User: The target is a phage-related protein from Alphaproteobacteria: MSPTDTPLEFVGSSKDDLSEFPVPVKVCIGFALRAAQKGKKHPDARPLKGFHGAGVVEIVSDFDGDTFRAVYTIKLKGMVYVLHAFQKKSKSGIQTPKTEIDLIKSRLKDAMALYEEAMEGSNEKASKHKEQRQRIRRPRPAKR

The starting design is a 69-residue minibinder: EDELEKLAKEFKKDGKTKKGRKKIVEKAIKFLMPDDFKDILFDKKDPNSKKKFENALFKLLADAYKKLQ

Co-folded model of the target and the binder:
């Protein structure tokens, strides 16, 4: 099939959270994610403040007085990771709550780990057996 | 030039007919959405889910066309 479609991965509950948004918001975010899969930046996507140089961008969509945001990666070549989708209850541009920022930071670390595993799988096929034992013994902590 | 602009022009030209709108929806899903986005876009529990998607899509295409002017 077409090699121009970089795969899209959802980290944590980001897929479920995105699915709850109003349909016009989901259409807008879908356009932005498709552009990212093609290596392009949607005109309304902006680098996320506090993630300078990390390749993390935010797309903002307003609907019916509410503001919705989706945060995803653009520098992990060959993959697009959706890190977070949330509604900002805004009353004159209130900044993103710290809890949302901390979740994005945690999920970026998760995405980088997933990315490294994916790159090792394509380049170093012999080492995956040893790491499988570690993942069984130390399950990932539940975070929401 | 790009797929959004092409489809916006097609919507302006053919969006008045039911057949034209159906083809535009199919193209938008194929070219403007990620492949695995259908289960995000459509709520199986909402019988109006397809209509809500179509209305949102057509509004965005109409807005995109205005920016070409």
């Amino acid at each position: 099939m077409s090699p121009t479609d970089t795969p899209l991965e959802f980290v944590g509950s980001s897929k479920d959270d995105l699915s709850e948004f109003p349909v016009p918001v989901k259409v807008c975010i879908g356009f932005a994610l498709r552009a990212a899969q093609k290596g392009k930046k949607h005109p309304d996507a902006r680098p996320l403040k506090g993630f300078h140089g990390a390749g993390v961008v935010e797309i903002v969509s307003d609907f019916d007085g509410d503001t919705f945001r989706a945060v995803y990666t653009i520098k992990l070549k060959g993959m697009v990771y959706v890190l977070h989708a949330f509604q900002k209850k805004s009353k004159s541009g209130i900044q993103t709550p710290k809890t949302e920022i901390d979740l994005i930071k945690s999920r970026l670390k998760d995405a980088m780990a997933l990315y490294e595993e994916a790159m090792e799988g394509s380049n170093e096929k012999a080492s995956k057996h040893k790491e499988q034992r570690q993942r069984i013994r130390r399950p990932r902590p539940a975070k929401r | 030039e790009d797929e959004l602009e092409k489809l916006a022009k097609e919507f302006k030209k053919d969006g008045k007919t039911k057949k034209g709108r159906k083809k535009i929806v199919e193209k938008a899903i194929k070219f403007l959405m990620p492949d695995d986005f259908k289960d995000i876009l459509f709520d199986k529990k909402d019988p109006n889910s397809k209509k809500k998607f179509e209305n949102a899509l057509f509004k965005l295409l109409a807005d995109a066309y205005k920016k070409l002017q």

Where do they meet?

Expert: The site is mostly helical. The target offers nonpolar V23, P24, V27, G30 and F31, and beside them L18, L33 and the strand residues L8 and F10, bordered by charged K15, K26 and R34. All structures and binding outcomes here come from computation, not from laboratory measurement. Each candidate is compared with its parent, the best design up to that point.

User: Binder F53 touches target V27, and binder A56 touches target V23, P24 and V27. Predict the consequence of F53L+A56I for target engagement.

Expert: Probably weaker engagement. L53 shifts to target V23, while I56 keeps alanine's partners. A branched side chain may crowd position 56, though either change could be responsible.

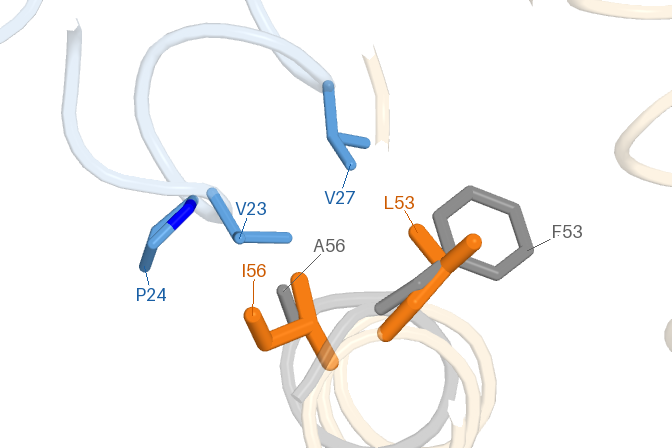
A56I and F53L beside target V23, P24 and V27, with old side chains gray, new ones orange and target residues blue. Throughout, dashed lines are the polar contacts of just the one model drawn; only those that persist from model to model count as bonds in the text.

User: Binder L41 lies against target K26 and V27, while L57 has no lasting contact. Is L41F+L57M expected to bind worse than the parent?

Expert: No, it is predicted to be equivalent. F41 adds target G30 and M57 reaches target V27, but binder M33 leaves the target's V27, G30 and F31. Gains and losses may cancel.

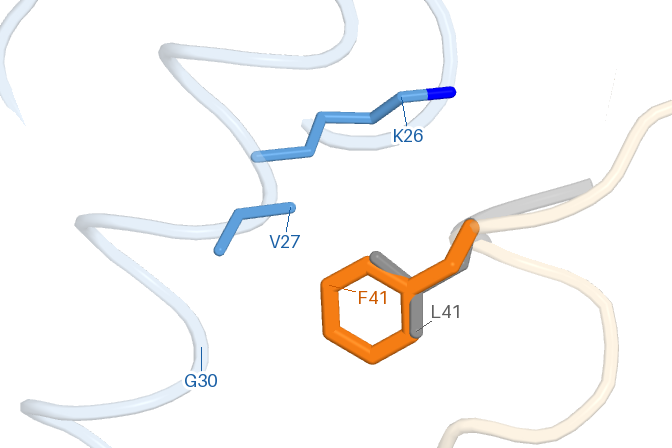
L41F with target K26, V27 and G30.

User: Binder L4 touches target F31. Binder I40 nestles among target F10, K15, L18 and K26, with a backbone hydrogen bond to K26. If I order L4A+I40L, should I expect better or worse binding?

Expert: Worse; predicted binding drops. A4 loses the target's ring, and L40 trades packing against target K26 for S19 while keeping the hydrogen bond. Lost nonpolar contact may matter, but the two effects cannot be separated.

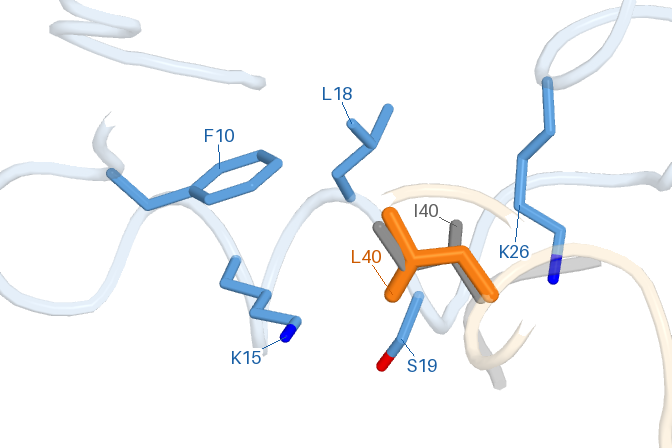
I40L with target F10, K15, L18, S19 and K26.

User: Binder F37 meets target L18, G30 and L33, and F58 stays off the target. Does F37L+F58L bring stronger binding?

Expert: Yes, stronger binding is predicted, and this becomes the parent. L37 meets target L8, G30 and R34, while L58 remains uninvolved. Binder L7 and F31 now rest against the target's F31, as binder M33 withdraws. The smaller leucine at 37 may let the helices settle differently, although L58 could act through the fold.

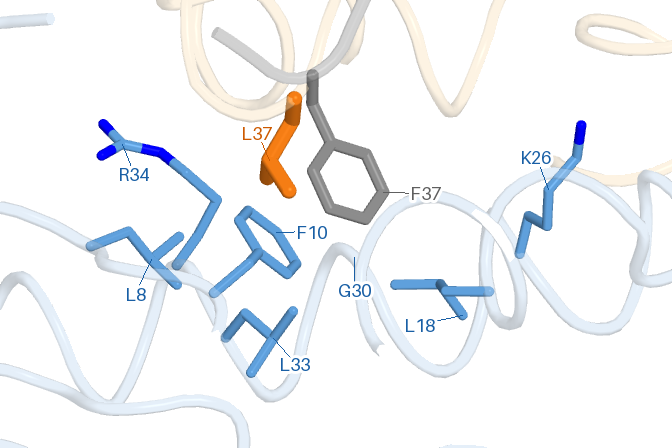
F37L with target L8, F10, L18, K26, G30, L33 and R34.

User: Binder D2 touches target P43. The binder's F31 lies against the target's F31 and R34, with a backbone hydrogen bond to R34. Does D2E+F31L gain or lose affinity?

Expert: It loses predicted affinity. E2 only grazes target A35. L31 keeps the hydrogen bond and the target's F31 but stops packing against R34, perhaps because a flat ring suits arginine better.

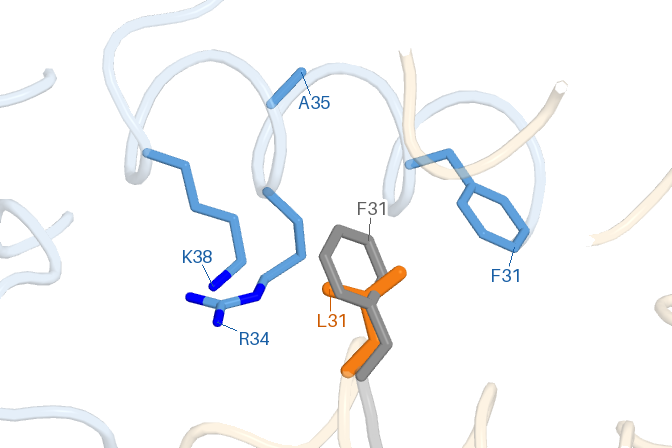
F31L with target F31, R34, A35 and K38.

User: Binder E1 brushes target K40, and I40 still sits among target F10, K15, L18 and K26. What happens with E1R+I40M?

Expert: Binding probably deteriorates. R1 also skims target K40, now with like charge. M40 keeps target L18 and K26 but loses F10 and K15, although binder D39 gains a salt bridge to K15. Flexible methionine may fill this spot less well, or the charge reversal may hurt.

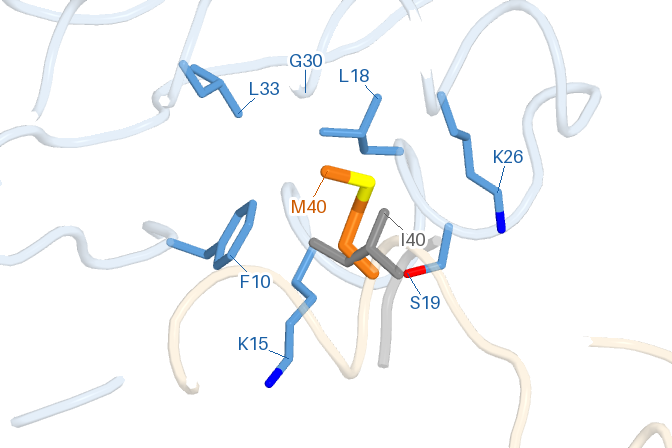
I40M with target F10, K15, L18, S19, K26, G30 and L33.

User: Binder L32 contacts target G30 and F31, and A56 contacts target V23 and P24. What do you predict for L32M+A56L?

Expert: Probably far weaker engagement. The complex is too uncertain for new contacts to be read. Both candidates enlarging A56 fare badly, suggesting little room there, but M32 may share the blame.

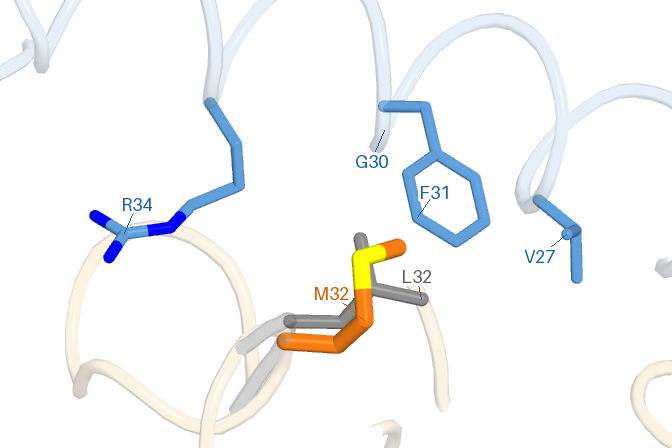
L32M with target V27, G30, F31 and R34.

User: Binder D36 touches target L8, and A64 is clear of the target. Is D36W+A64T worse than the parent?

Expert: No, it is predicted to be better, and both changes carry forward. W36 spreads over target L8, F10, L33 and Q37, while T64 stays clear. Binder D39 forms a salt bridge with target K15, and binder E5 reaches target P43. A broad ring plausibly suits this largely nonpolar patch better than a carboxylate does.

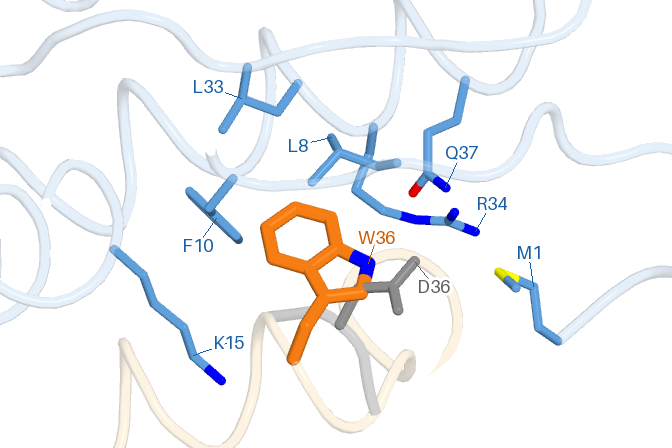
D36W with target M1, L8, F10, K15, L33, R34 and Q37.

User: Binder K22 makes no regular contact, and M33 now just grazes target M1. Would K22E+M33S bind better or worse if I ordered it?

Expert: Better; modelled binding improves, making this the parent. Neither E22 nor S33 holds on to the target, so the contacts do not explain the gain.

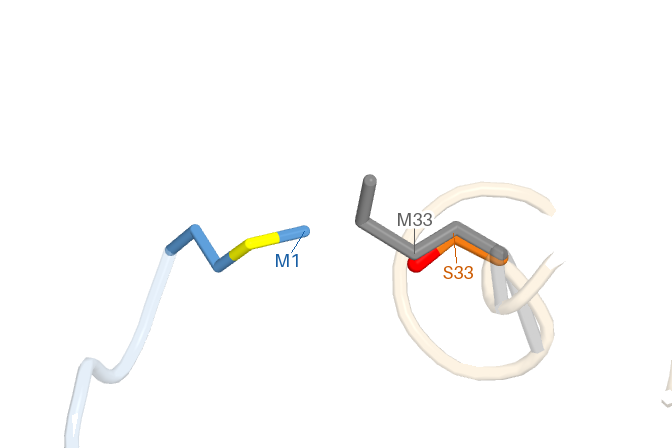
M33S with target M1.

User: Binder L32 rests against target F31, and L41 against target K26 and V27. Does L32I+L41W strengthen binding?

Expert: No, predicted binding weakens sharply. I32 adds target R34, and W41 adds target G30 and a hydrogen bond to the backbone of K26, but binder D2 and E5 lose target P43. Phenylalanine was tolerated at 41, so the larger tryptophan or the altered branching at 32 may disturb the fit despite the added contacts.

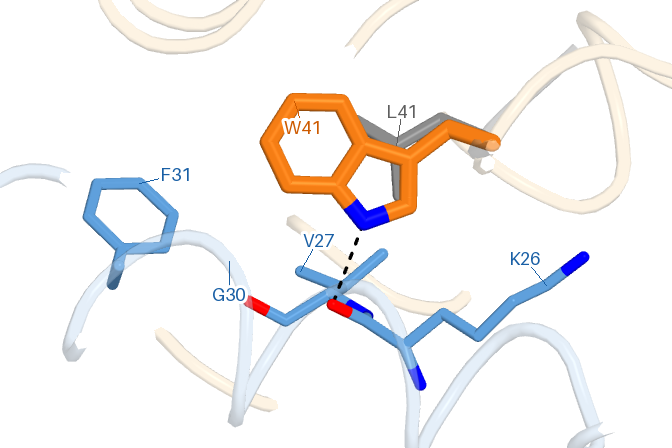
L41W with target K26, V27, G30 and F31.

User: Binder L4 touches target F31, while K19 is off the interface. Tell me whether L4A+K19E gains or loses affinity.

Expert: Neither; computed affinity is about unchanged, and the parent stays. A4 still reaches target F31 this time, and E19 remains off the interface. Leucine at 4 seems dispensable in this parent.

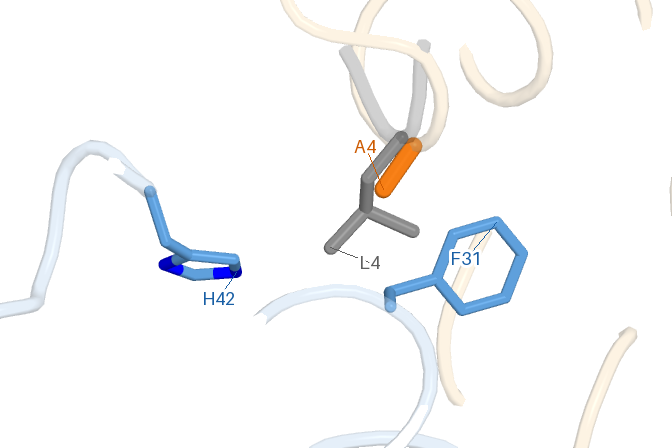
L4A with target F31 and H42.

User: Binder E1 skims target K40, and L32 touches target F31. What happens when the binder carries E1F+L32F?

Expert: Binding probably deteriorates. F1 makes no lasting contact, F32 extends to target V27 and G30, and binder D2 and E5 lose target P43. Each replacement of L32 belongs to a weaker candidate, hinting that leucine's shape fits best, though none is tested alone.

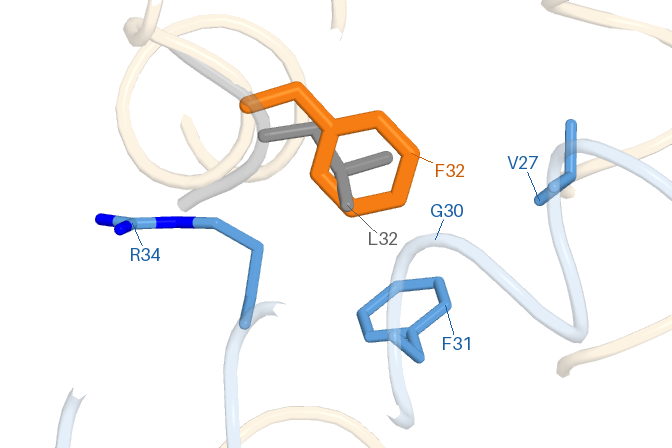
L32F with target V27, G30, F31 and R34.

User: Binder D2 touches target P43, and L60 covers target V27, C28 and F31. Predict the effect of D2S+L60H.

Expert: Probably no change in engagement. S2 and binder E5 let go of target P43, while H60 keeps leucine's partners. The P43 contacts therefore look optional, and histidine's ring seems able to cover the same surface.

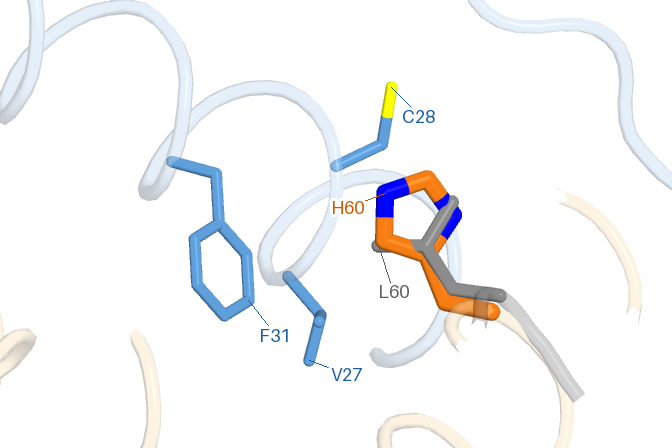
L60H with target V27, C28 and F31.

User: The binder's F31 contacts the target's F31, R34 and K38, and binder L57 also touches target F31. Is F31A+L57Y worse?

Expert: Yes, it is predicted to be worse. A31 loses hold of the target, including the backbone hydrogen bond to R34. Y57 keeps target F31, but binder L4 and L7 lose it. The ring at binder position 31 probably helps seat this part of the interface.

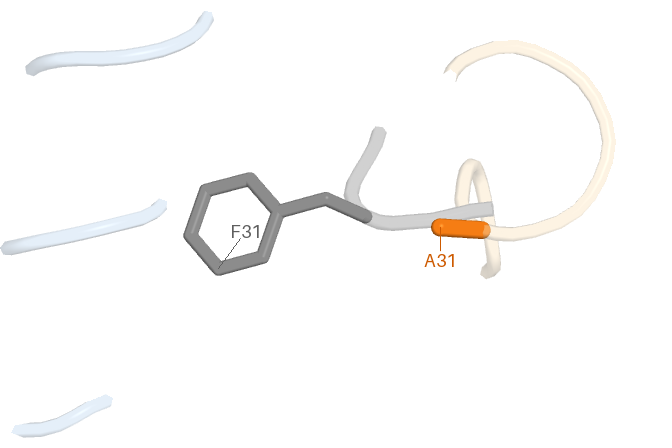
F31A, with the old binder laid onto the new pose and no target residue near enough to draw.

User: Binder I40 contacts target F10, K15, L18 and K26, and L57 contacts target F31. Is I40L+L57A a better or worse one to order?

Expert: Neither; predicted binding is about the same. L40 lies against target L18 and S19 and retains the backbone hydrogen bond to K26. A57 only brushes target V27, and binder D39 loses its salt bridge. The contacts do not explain why these losses cost so little, but I40L is evidently not always harmful.

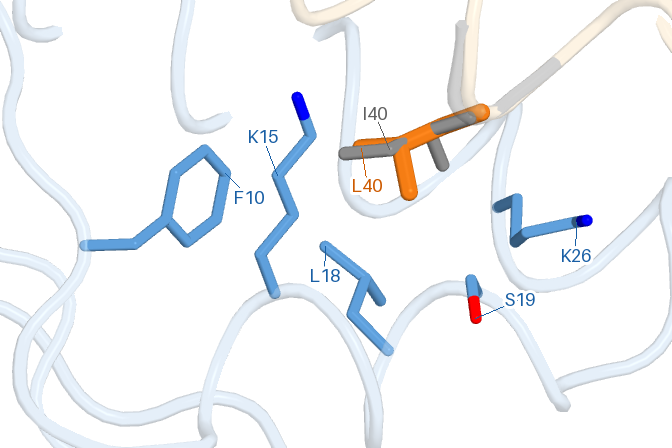
I40L with target F10, K15, L18, S19 and K26.

User: The binder's F31 meets the target's F31, R34 and K38, and binder L60 meets target V27, C28 and F31. Does F31Y+L60H give stronger binding?

Expert: No; modelled binding matches the parent's. Y31 loses target K38 but keeps F31, R34 and the hydrogen bond, and H60 again preserves leucine's contacts. Alongside the weaker leucine and alanine candidates, this suggests a preference for an aromatic ring at binder position 31.

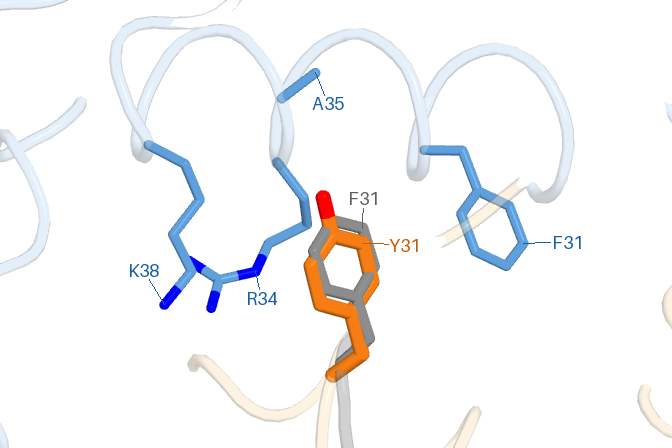
F31Y with target F31, R34, A35 and K38.

User: Binder W36 covers target L8, F10, L33 and Q37, while T64 is away from the target. Does W36Y+T64A gain or lose affinity?

Expert: Neither; predicted affinity holds about level. Y36 gives up target L33, keeps the others and hydrogen-bonds to Q37, while A64 stays away. Since undoing A64T costs nothing apparent, the earlier gain likely comes from the ring at 36.

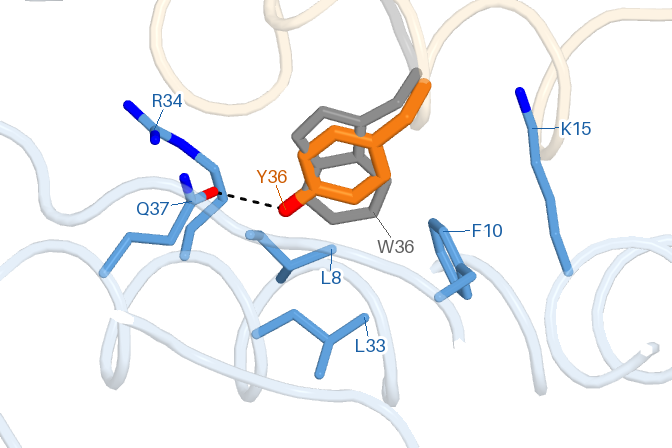
W36Y with target L8, F10, K15, L33, R34 and Q37.

User: Which design is best overall?

Expert: The one carrying K22E+M33S+D36W+F37L+F58L+A64T, which is predicted to bind far better than the start, with a confidently modelled interface: EDELEKLAKEFKKDGKTKKGREKIVEKAIKFLSPDWLKDILFDKKDPNSKKKFENALLKLLADTYKKLQ

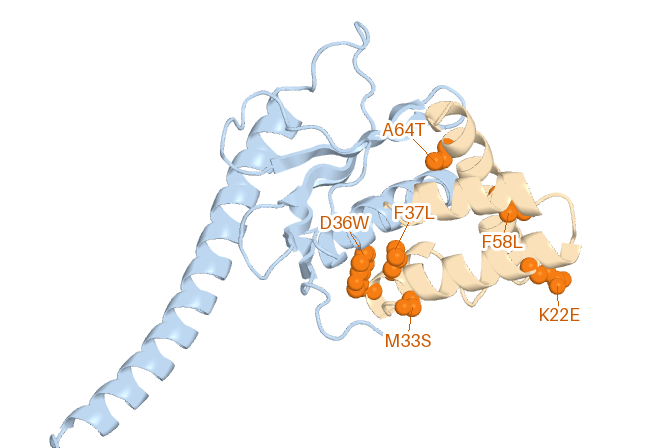
The final complex, with the target pale blue, the binder pale orange and side chains that differ from the start as orange spheres.

User: So what does this target want from a binder?

Expert: The predictions favor an aromatic ring, phenylalanine or tyrosine, at binder position 31 against the target's F31 and R34, and another, tryptophan or tyrosine, at 36 over target L8, F10 and Q37. They favor leucines at binder 32, 37 and 41 along the target helix running from K26 to R34, isoleucine or sometimes leucine at 40 near target L18, and a small alanine at 56 against target V23 and P24. Binder positions 4, 57 and 60 appear more forgiving.

They argue against losing the ring at binder 31, enlarging 56, replacing L32, or placing methionine at 40 or tryptophan at 41. Since the changes come in pairs, these assignments remain inferences, and added contacts alone are no sign of better predicted binding.